Client: A glutamate on a loop, just past two consecutive phenylalanines, marks the site I'm interested in. The target is a DNA-binding XRE family transcriptional regulator from Betaproteobacteria.

Its sequence is: MDKNEQRLKMIGASIKRKREETGYTQKLVAEHLDITEKTYSEYERGKTQPPLLKLIAIAEFFECRLDELLVGISPAPDDQAQHIASLLHGLKRADRHHIVKIVEKIVLIAKGKIKVDT

The starting nanobody, numbered sequentially rather than by an antibody scheme, is: EVQLVESGGRLVRTGGSLRLSCAASGSTSSIRRVGWFRQAPGKEREVVALIELRDGRTWHADFVKGRFTISRDNAKNTVYLQMNSLKPEDTAVYYCAAAVYGRYGLYWGQGTQVTVSS

The two are predicted to dock like this:
């Protein structure tokens, strides 16, 4: 089984769990994210990789930490660092810089040092 | 902090109308979204309607479309649920809940009972 397929299913399950805790429907969340309900359902089932900025928007909509959507992702830091690097592959330098800034905030949030900035 | 107080729940006959109010107090400028939820005995809590306070965008569950309308009065810091064409199936405790910038989870009111008799 592809490790990334496992990761996508784990992320999707976490998104679904958070939605169910709020009582929001898939339709409501999809409308807020300006995507189709089919696309959102594919995120929850791990069939389609949510873009990083959509994953962040999902966490903001649920008013939860982003790391709560990443529960059960590989414990190996080098594997995770390599995975993030592959996600950044092919982006323009300016876009990559913005994503690095976001990742820095995510790390600080995960360590409990700052709140999500709105 | 934000506090929410629901009011307006009462006994009404099938086909009747009722308006629920959700009055907000405290740090009300930090409220991002307000929703109405309901919970009937023995059932899971479900979302009825939402309003985004930034742009006034609303969403209504399919089971209440055309019958219920969420609205707001910014001057009074109050969100309403106009409930028309009530059915016995609408009998539930109705809760309002708010999503607040910079805080995780939803802030819940204590609920108001709506009972629709045959």
């Amino acid at each position: 089984m592809d490790k990334n397929e496992q990761r996508l299913k784990m992320i999707g399950a976490s998104i679904k769990r958070k939605r169910e805790e709020t009582g929001y429907t898939q339709k409501l969340v999809a409308e807020h994210l300006d995507i189709t309900e089919k696309t959102y359902s594919e995120y929850e089932r791990g069939k389609t990789q949510p873009p990083l900025l959509k994953l962040i928007a999902i966490a903001e909509f649920f008013e939860c930490r982003l790391d709560e959507l990443l529960v059960g992702i590989s414990p190996a830091p080098d594997d995770q660092a390599q995975h993030i690097a592959s996600l950044l592959h092919g982006l323009k330098r300016a876009d990559r810089h913005h994503i690095v800034k976001i990742v820095e905030k995510i790390v600080l949030i995960a360590k409990g040092k700052i709140k999500v900035d709105t | 902090e934000v506090q929410l107080v629901e009011s307006g729940g009462r006994l009404v006959r099938t086909g009747g109308s009722l308006r629920l109010s959700c009055a907000a107090s405290g740090s009300t400028s930090s409220i991002r979204r307000v929703g109405w939820f309901r919970q009937a005995p023995g059932k899971e809590r479900e979302v009825v309607a939402l309003i985004e306070l930034r742009d006034g965008r609303t969403w209504h569950a399919d089971f209440v479309k055309g019958r219920f309308t969420i609205s707001r009065d910014n001057a009074k810091n109050t969100v309403y649920l106009q409930m028309n064409s009530l059915k016995p199936e609408d009998t539930a405790v109705y809760y309002c809940a708010a999503a607040v910038y910079g805080r995780y989870g939803l802030y819940w009111g204590q609920g108001t009972q709506v009972t629709v008799s045959s």

Consultant: Every structure and binding effect I describe is a prediction, and none is a measurement.

Client: Does R32Y, in CDR1, retain, exceed or fall short of the starting design's binding?

Consultant: It is predicted to fall short. Neither version settles into a reliable pose, so contacts can't explain why. The start remains the parent sequence, the one each substitution is made on and compared with.

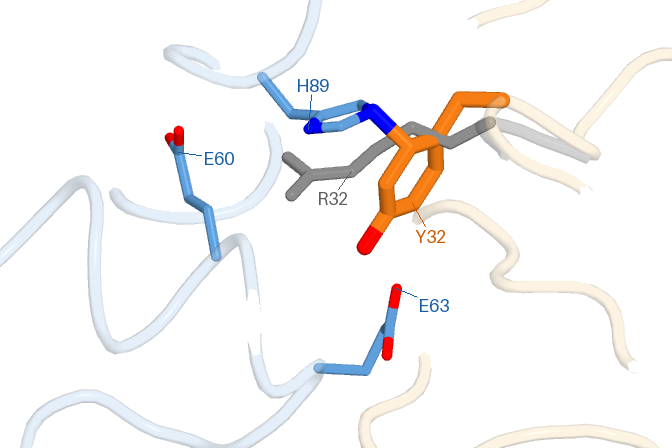
R32Y is overlaid near target E60, E63 and H89, with the old side chain gray, the new one orange and target residues blue. In every panel, a dashed line is a polar contact in that particular model; the text counts only contacts that most of the models share.

Client: Does E52V, in CDR2, improve binding, or is it a liability?

Consultant: It's a predicted liability. It removes a negative charge, but with neither complex placed confidently, I can't give a structural reason.

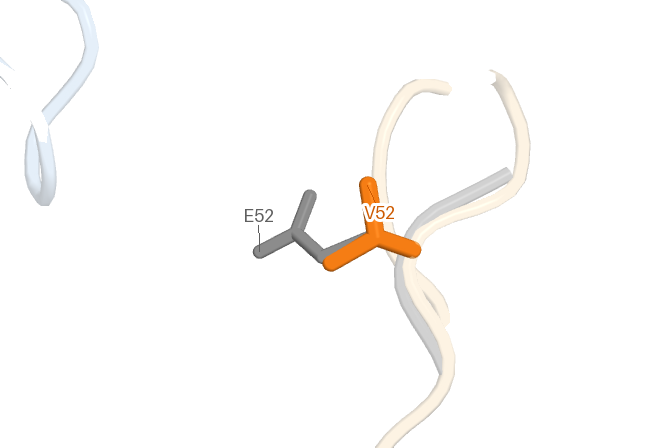
E52V is overlaid, with no target residue close enough to draw.

Client: Suppose someone swaps in R32K. Is that an upgrade?

Consultant: Yes, a predicted upgrade. The previously uncertain binder now takes a defined pose, with its K32 forming a salt bridge to target E63, that loop glutamate. Arginine is positive too, so I infer that lysine's smaller charged tip fits better than either arginine's broad one or a neutral tyrosine ring. R32K joins the parent sequence.

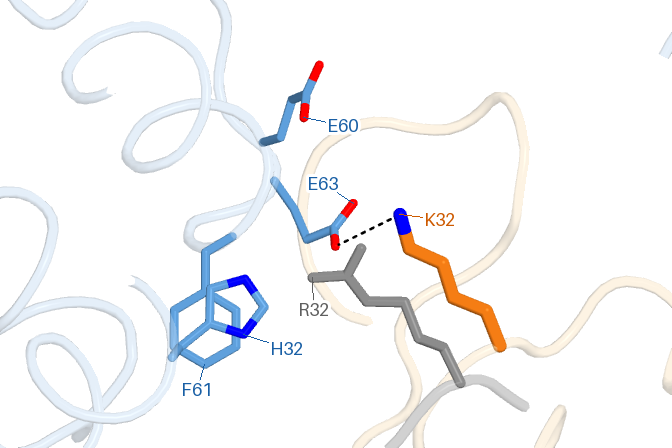
R32K is shown with target H32, E60, F61 and E63.

Client: Is the interaction likely to be reinforced by R33W, next door?

Consultant: No, likely undermined, and badly. Binder R33 lies against target F61 and pairs its charge with target E63. Tryptophan offers a packing surface but no charge, and leaves no dependable pose.

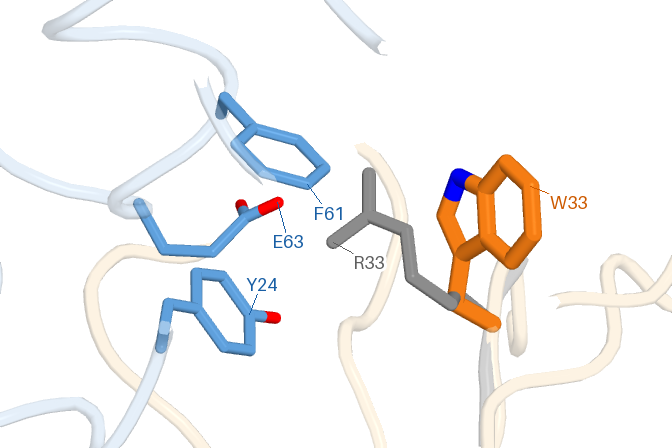
R33W is overlaid near target Y24, F61 and E63.

Client: How does L106P, in CDR3, measure up to the parent sequence?

Consultant: Its predicted binding falls short. Leucine grazes target Y24 and E63, while proline keeps no consistent contact. Binder K32 and R33 gain hydrogen bonds to the target backbone at E60 and F61, but the backbone bond between binder V47 and target G23 goes. Proline's rigidity may shift how the binder sits.

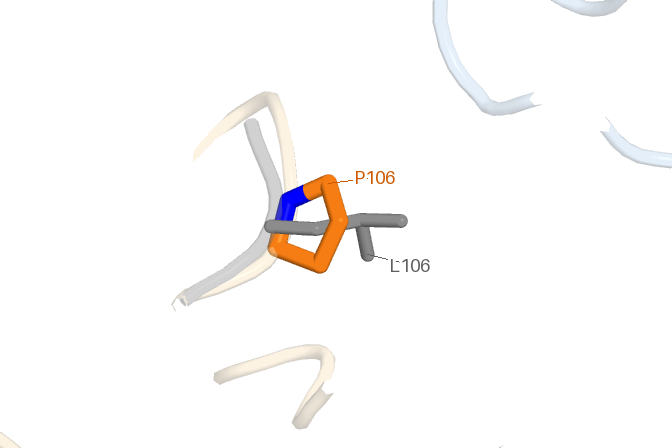
L106P is overlaid, with no target residue within drawing range.

Client: Is A99Y, also in CDR3, an improvement or a liability?

Consultant: A serious liability, as modelled. The alanine sits against target E63, and with tyrosine the binding arrangement becomes uncertain. There is probably too little room for a ring.

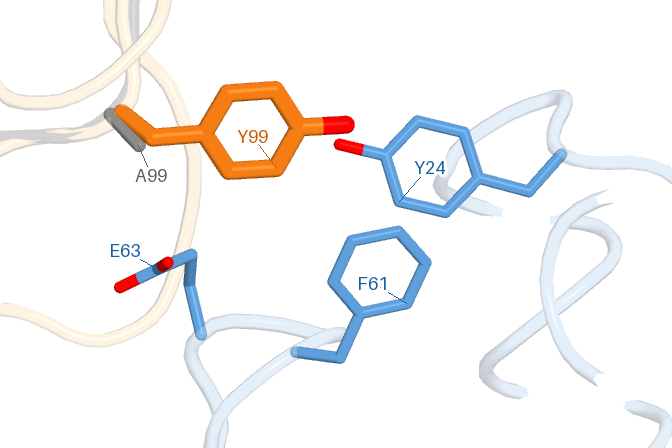
A99Y is overlaid near target Y24, F61 and E63.

Client: Would swapping in Y101S be an upgrade?

Consultant: Yes, a computed upgrade. Neither side chain at this CDR3 position holds a lasting contact with the target, so the contacts don't account for the gain. The parent sequence becomes R32K/Y101S.

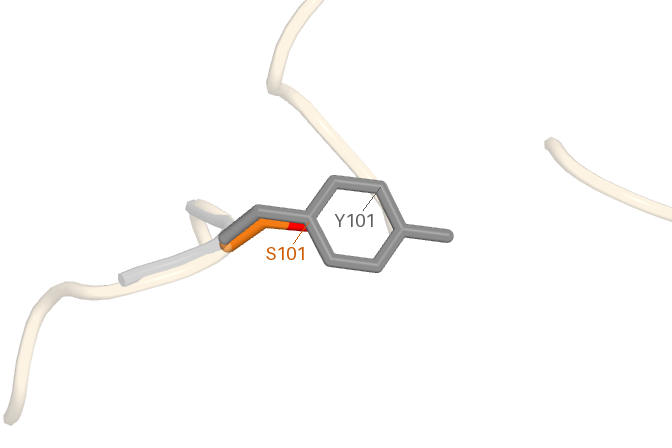
Y101S is shown, with no target residue near enough to include.

Client: Is L50Y, in CDR2, likely to reinforce the interaction?

Consultant: No, it's expected to undermine it severely. Leucine rests on a hydrophobic patch formed by target Y24 and L28, and the tyrosine design has no convincing pose. The larger side chain probably crowds that patch.

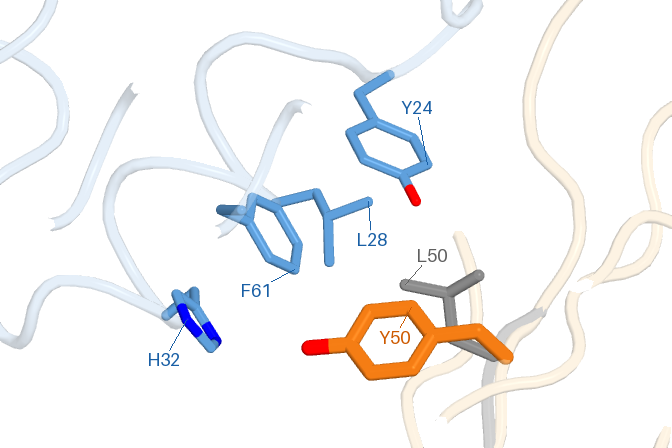
L50Y is overlaid near target Y24, L28, H32 and F61.

Client: Does R33M match, beat or trail the parent sequence?

Consultant: It trails far behind in predicted binding. Arginine's packing on target F61 and salt bridge to E63 give way to an unresolved complex. Methionine is long and flexible too, which suggests that the charged, hydrogen-bonding tip matters.

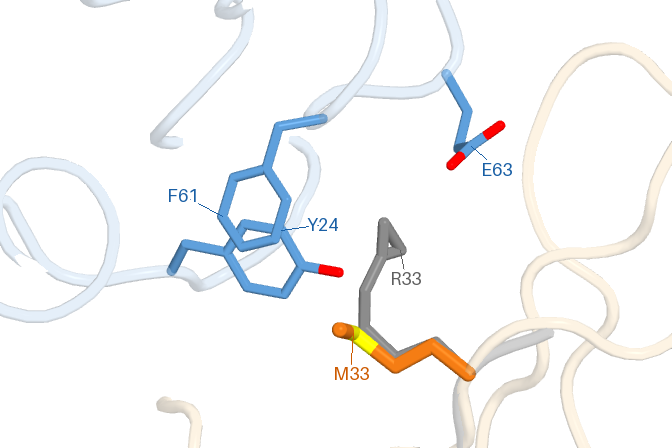
R33M is overlaid near target Y24, F61 and E63.

Client: Does Y104W, in CDR3, help binding or hurt it?

Consultant: It's predicted to hurt. Tyrosine lies across target E63, C64 and R65, whereas tryptophan keeps only E63. Binder D62 also loses its contact with target K27. The bigger ring apparently fits this loop less well.

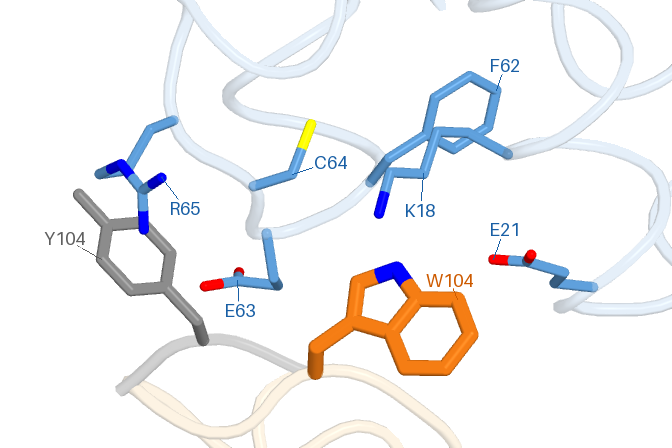
Y104W is shown with target K18, E21, F62, E63, C64 and R65.

Client: Suppose L106P goes in now, with S101 present. An upgrade?

Consultant: No, a steep predicted downgrade. Leucine only brushes target T22, Y24 and E63, yet with proline no trustworthy pose remains. Proline restricts the backbone and removes an amide hydrogen, so its cost in both backgrounds may come from distorting CDR3.

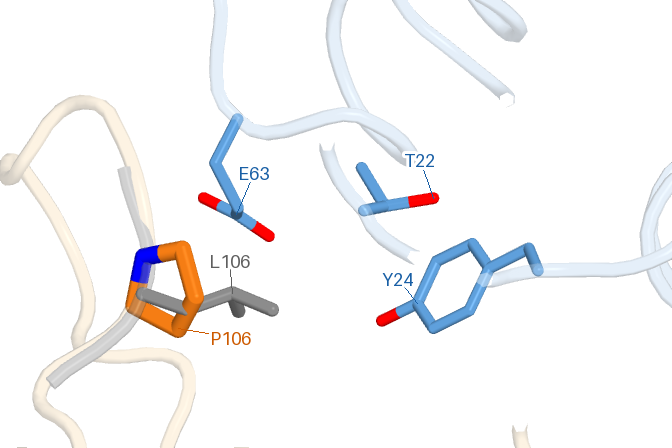
L106P is overlaid near target T22, Y24 and E63.

Client: And is E52V likely to reinforce binding in this parent sequence?

Consultant: No, it likely weakens it greatly. The glutamate makes only glancing contact with target F61, but the valine design can't be placed with confidence. So light a contact doesn't explain so large a loss.

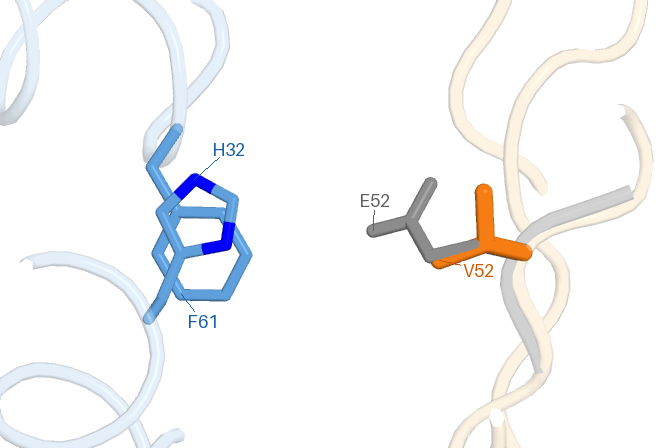
E52V is overlaid near target H32 and F61.

Client: Does R33F retain the parent sequence's binding, exceed it or fall short?

Consultant: It is computed to fall far short. Phenylalanine might in principle stack on target F61, where arginine packs, but it can't replace the salt bridge to target E63, and no clear pose emerges. Together with tryptophan and methionine, it suggests that hydrophobic bulk alone isn't enough here.

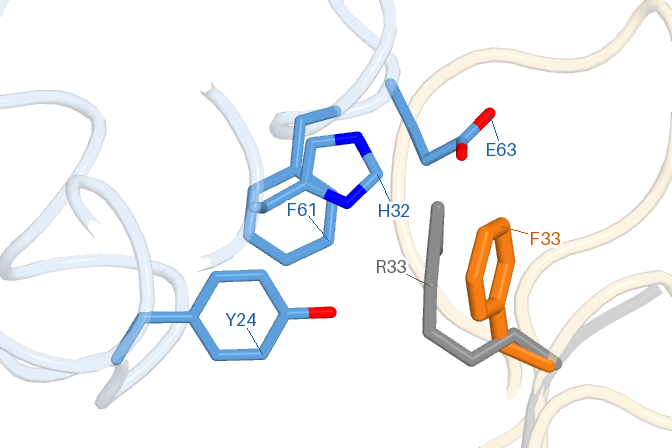
R33F is overlaid near target Y24, H32, F61 and E63.

Client: Does A99S improve binding, or is it a liability?

Consultant: It's a modelled liability. Alanine's packing against target E63 becomes a hydrogen bond from serine. Binder E52 also gains a hydrogen bond to target H32, and binder W59 meets target E31. However, binder V47 loses its backbone bond to target G23, and binder K65 approaches the like-charged target K27. New hydrogen bonds must repay the cost of shedding water, and these may not offset the losses.

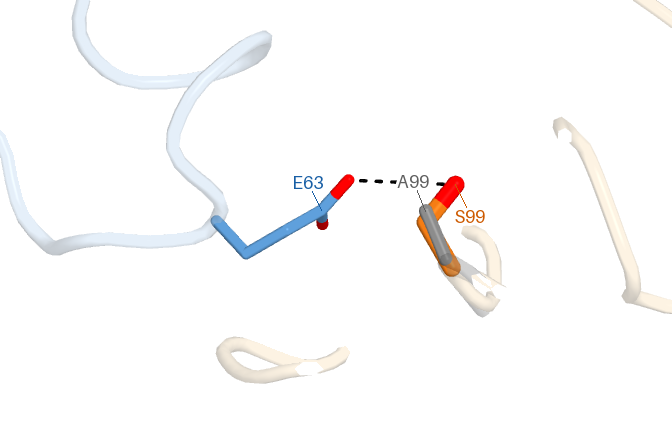
A99S is overlaid beside target E63.

Client: Say Y104F is swapped in. Is that a step up?

Consultant: Yes, a predicted step up. Where tyrosine touches target E63, C64 and R65, phenylalanine nestles among K18, E21, T22, F62 and C64, and its backbone hydrogen-bonds to that of E63. I infer that a ring without tyrosine's hydroxyl or tryptophan's bulk can settle against the helices.

The rest of the interface adjusts. Binder R57 gains a salt bridge to target D34 and a hydrogen bond to the E31 backbone. Binder R33 trades its salt bridge with target E63 for a hydrogen bond to the F61 backbone, while binder V47 lets go of target G23 and Y24. The parent sequence is now R32K/Y101S/Y104F.

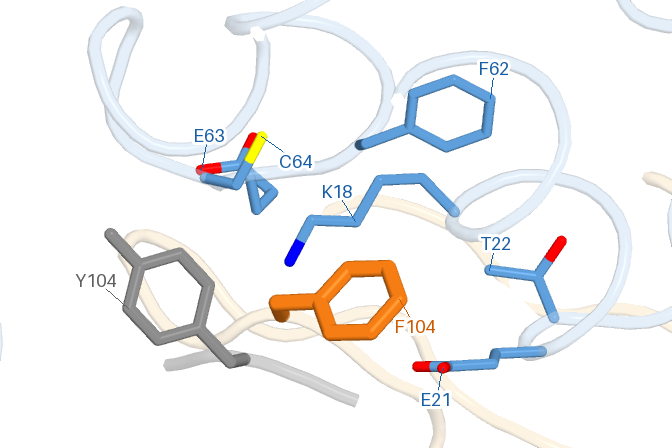
Y104F is overlaid among target K18, E21, T22, F62, E63 and C64.

Client: Is the interaction likely to be reinforced by W59V, in CDR2?

Consultant: No, likely undermined by a wide margin. Tryptophan covers target L28 and E31 and donates a hydrogen bond to E31. With valine the pose is unreliable, plausibly because so short a side chain can't span that surface.

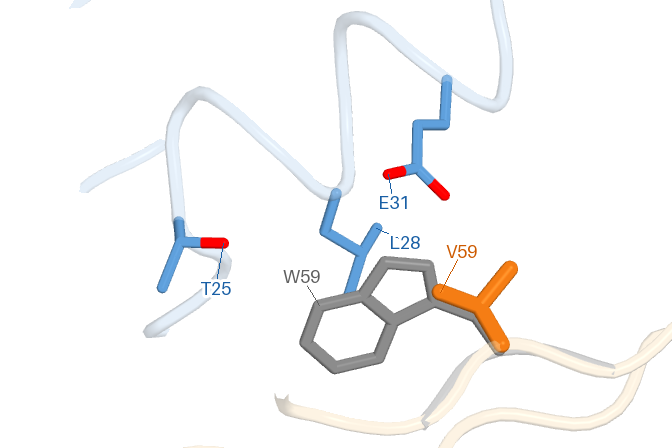
W59V is overlaid near target T25, L28 and E31.

Client: Where does W59Y stand against the parent sequence?

Consultant: Far below it in predicted binding. Tyrosine still contacts target L28 and E31, but hydrogen-bonds to T25 instead of E31. Binder R33 and A99 regain their contacts with target E63, and binder V47 its bond to target G23. Meanwhile, R33 loses its bond to the target F61 backbone, and binder R57 loses both links to target E31 and D34. The smaller ring seems to favor a different seating.

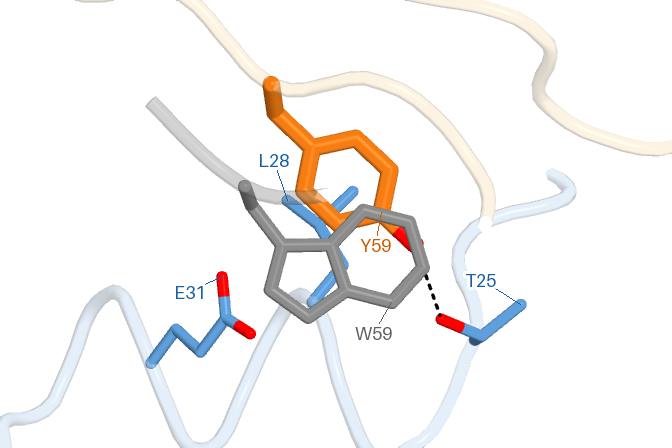
W59Y is shown with target T25, L28 and E31.

Client: Is L50V a benefit or a liability?

Consultant: A predicted benefit, and it enters the parent sequence. Leucine touches target Y24 and L28, while valine keeps only L28. Binder V47 now reaches target Y24, although binder W59 gives up its hydrogen bond to target E31. Given tyrosine's result here, a compact side chain may let the neighboring framework sit closer.

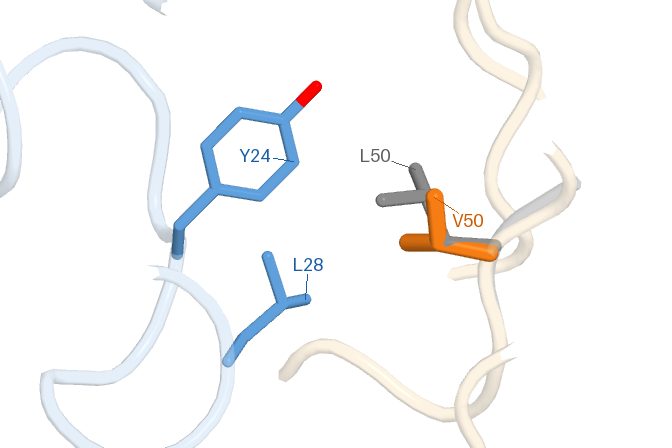
L50V is shown with target Y24 and L28.

Client: Suppose W59Y is swapped in alongside V50. Would that be an upgrade?

Consultant: No, a large computed downgrade. Both rings lie on target L28 and E31, but binder K32 and F104 lose their hydrogen bonds to the target backbone at E60 and E63, respectively. Tryptophan makes no hydrogen bond to the target in this parent sequence, so its advantage probably lies in size and shape.

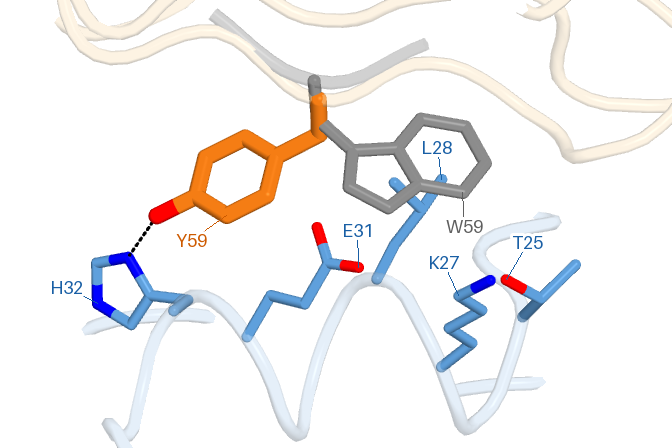
W59Y is shown with target T25, K27, L28, E31 and H32.

Client: Which design comes out best overall?

Consultant: R32K/L50V/Y101S/Y104F, which has a confidently modelled interface and far better predicted binding than the start.

Its sequence is: EVQLVESGGRLVRTGGSLRLSCAASGSTSSIKRVGWFRQAPGKEREVVAVIELRDGRTWHADFVKGRFTISRDNAKNTVYLQMNSLKPEDTAVYYCAAAVSGRFGLYWGQGTQVTVSS

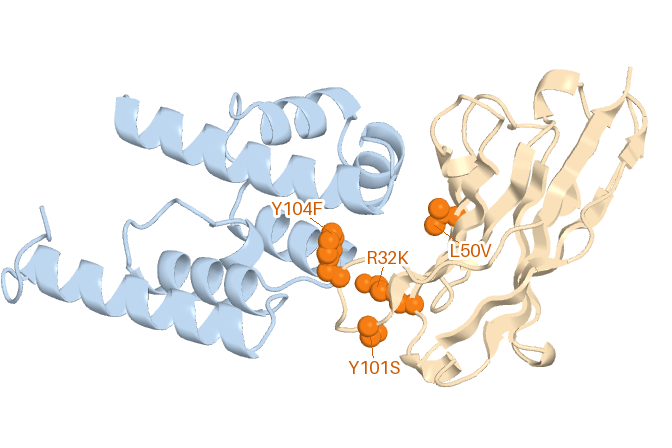
The whole complex shows the target in pale blue and the binder in pale orange, with the R32K/L50V/Y101S/Y104F side chains as orange spheres.

Client: So what does this target want from a binder?

Consultant: The predictions favor positive side chains facing the target's E60 to E63 stretch: lysine at binder position 32 to pair with E63, and arginine at 33 to lie on F61 and bond to its backbone. Binder R57 adds a salt bridge to target D34, and binder D62 one to target K27, though neither position is varied here.

They also favor hydrophobic groups of the appropriate size. That means phenylalanine at binder position 104 against target K18, E21, T22 and F62, tryptophan at 59 across target L28 and E31, and a compact valine at 50 beside target L28. Binder F37, V47 and L106 gather around target Y24.

Elsewhere on the binder, they prefer alanine at 99, glutamate at 52 and serine at 101, the last two for reasons the contacts leave open. They argue against hydrophobic replacements at 33, tyrosine at 32, 50 or 99, serine at 99, smaller side chains at 59, tryptophan at 104 and proline at 106.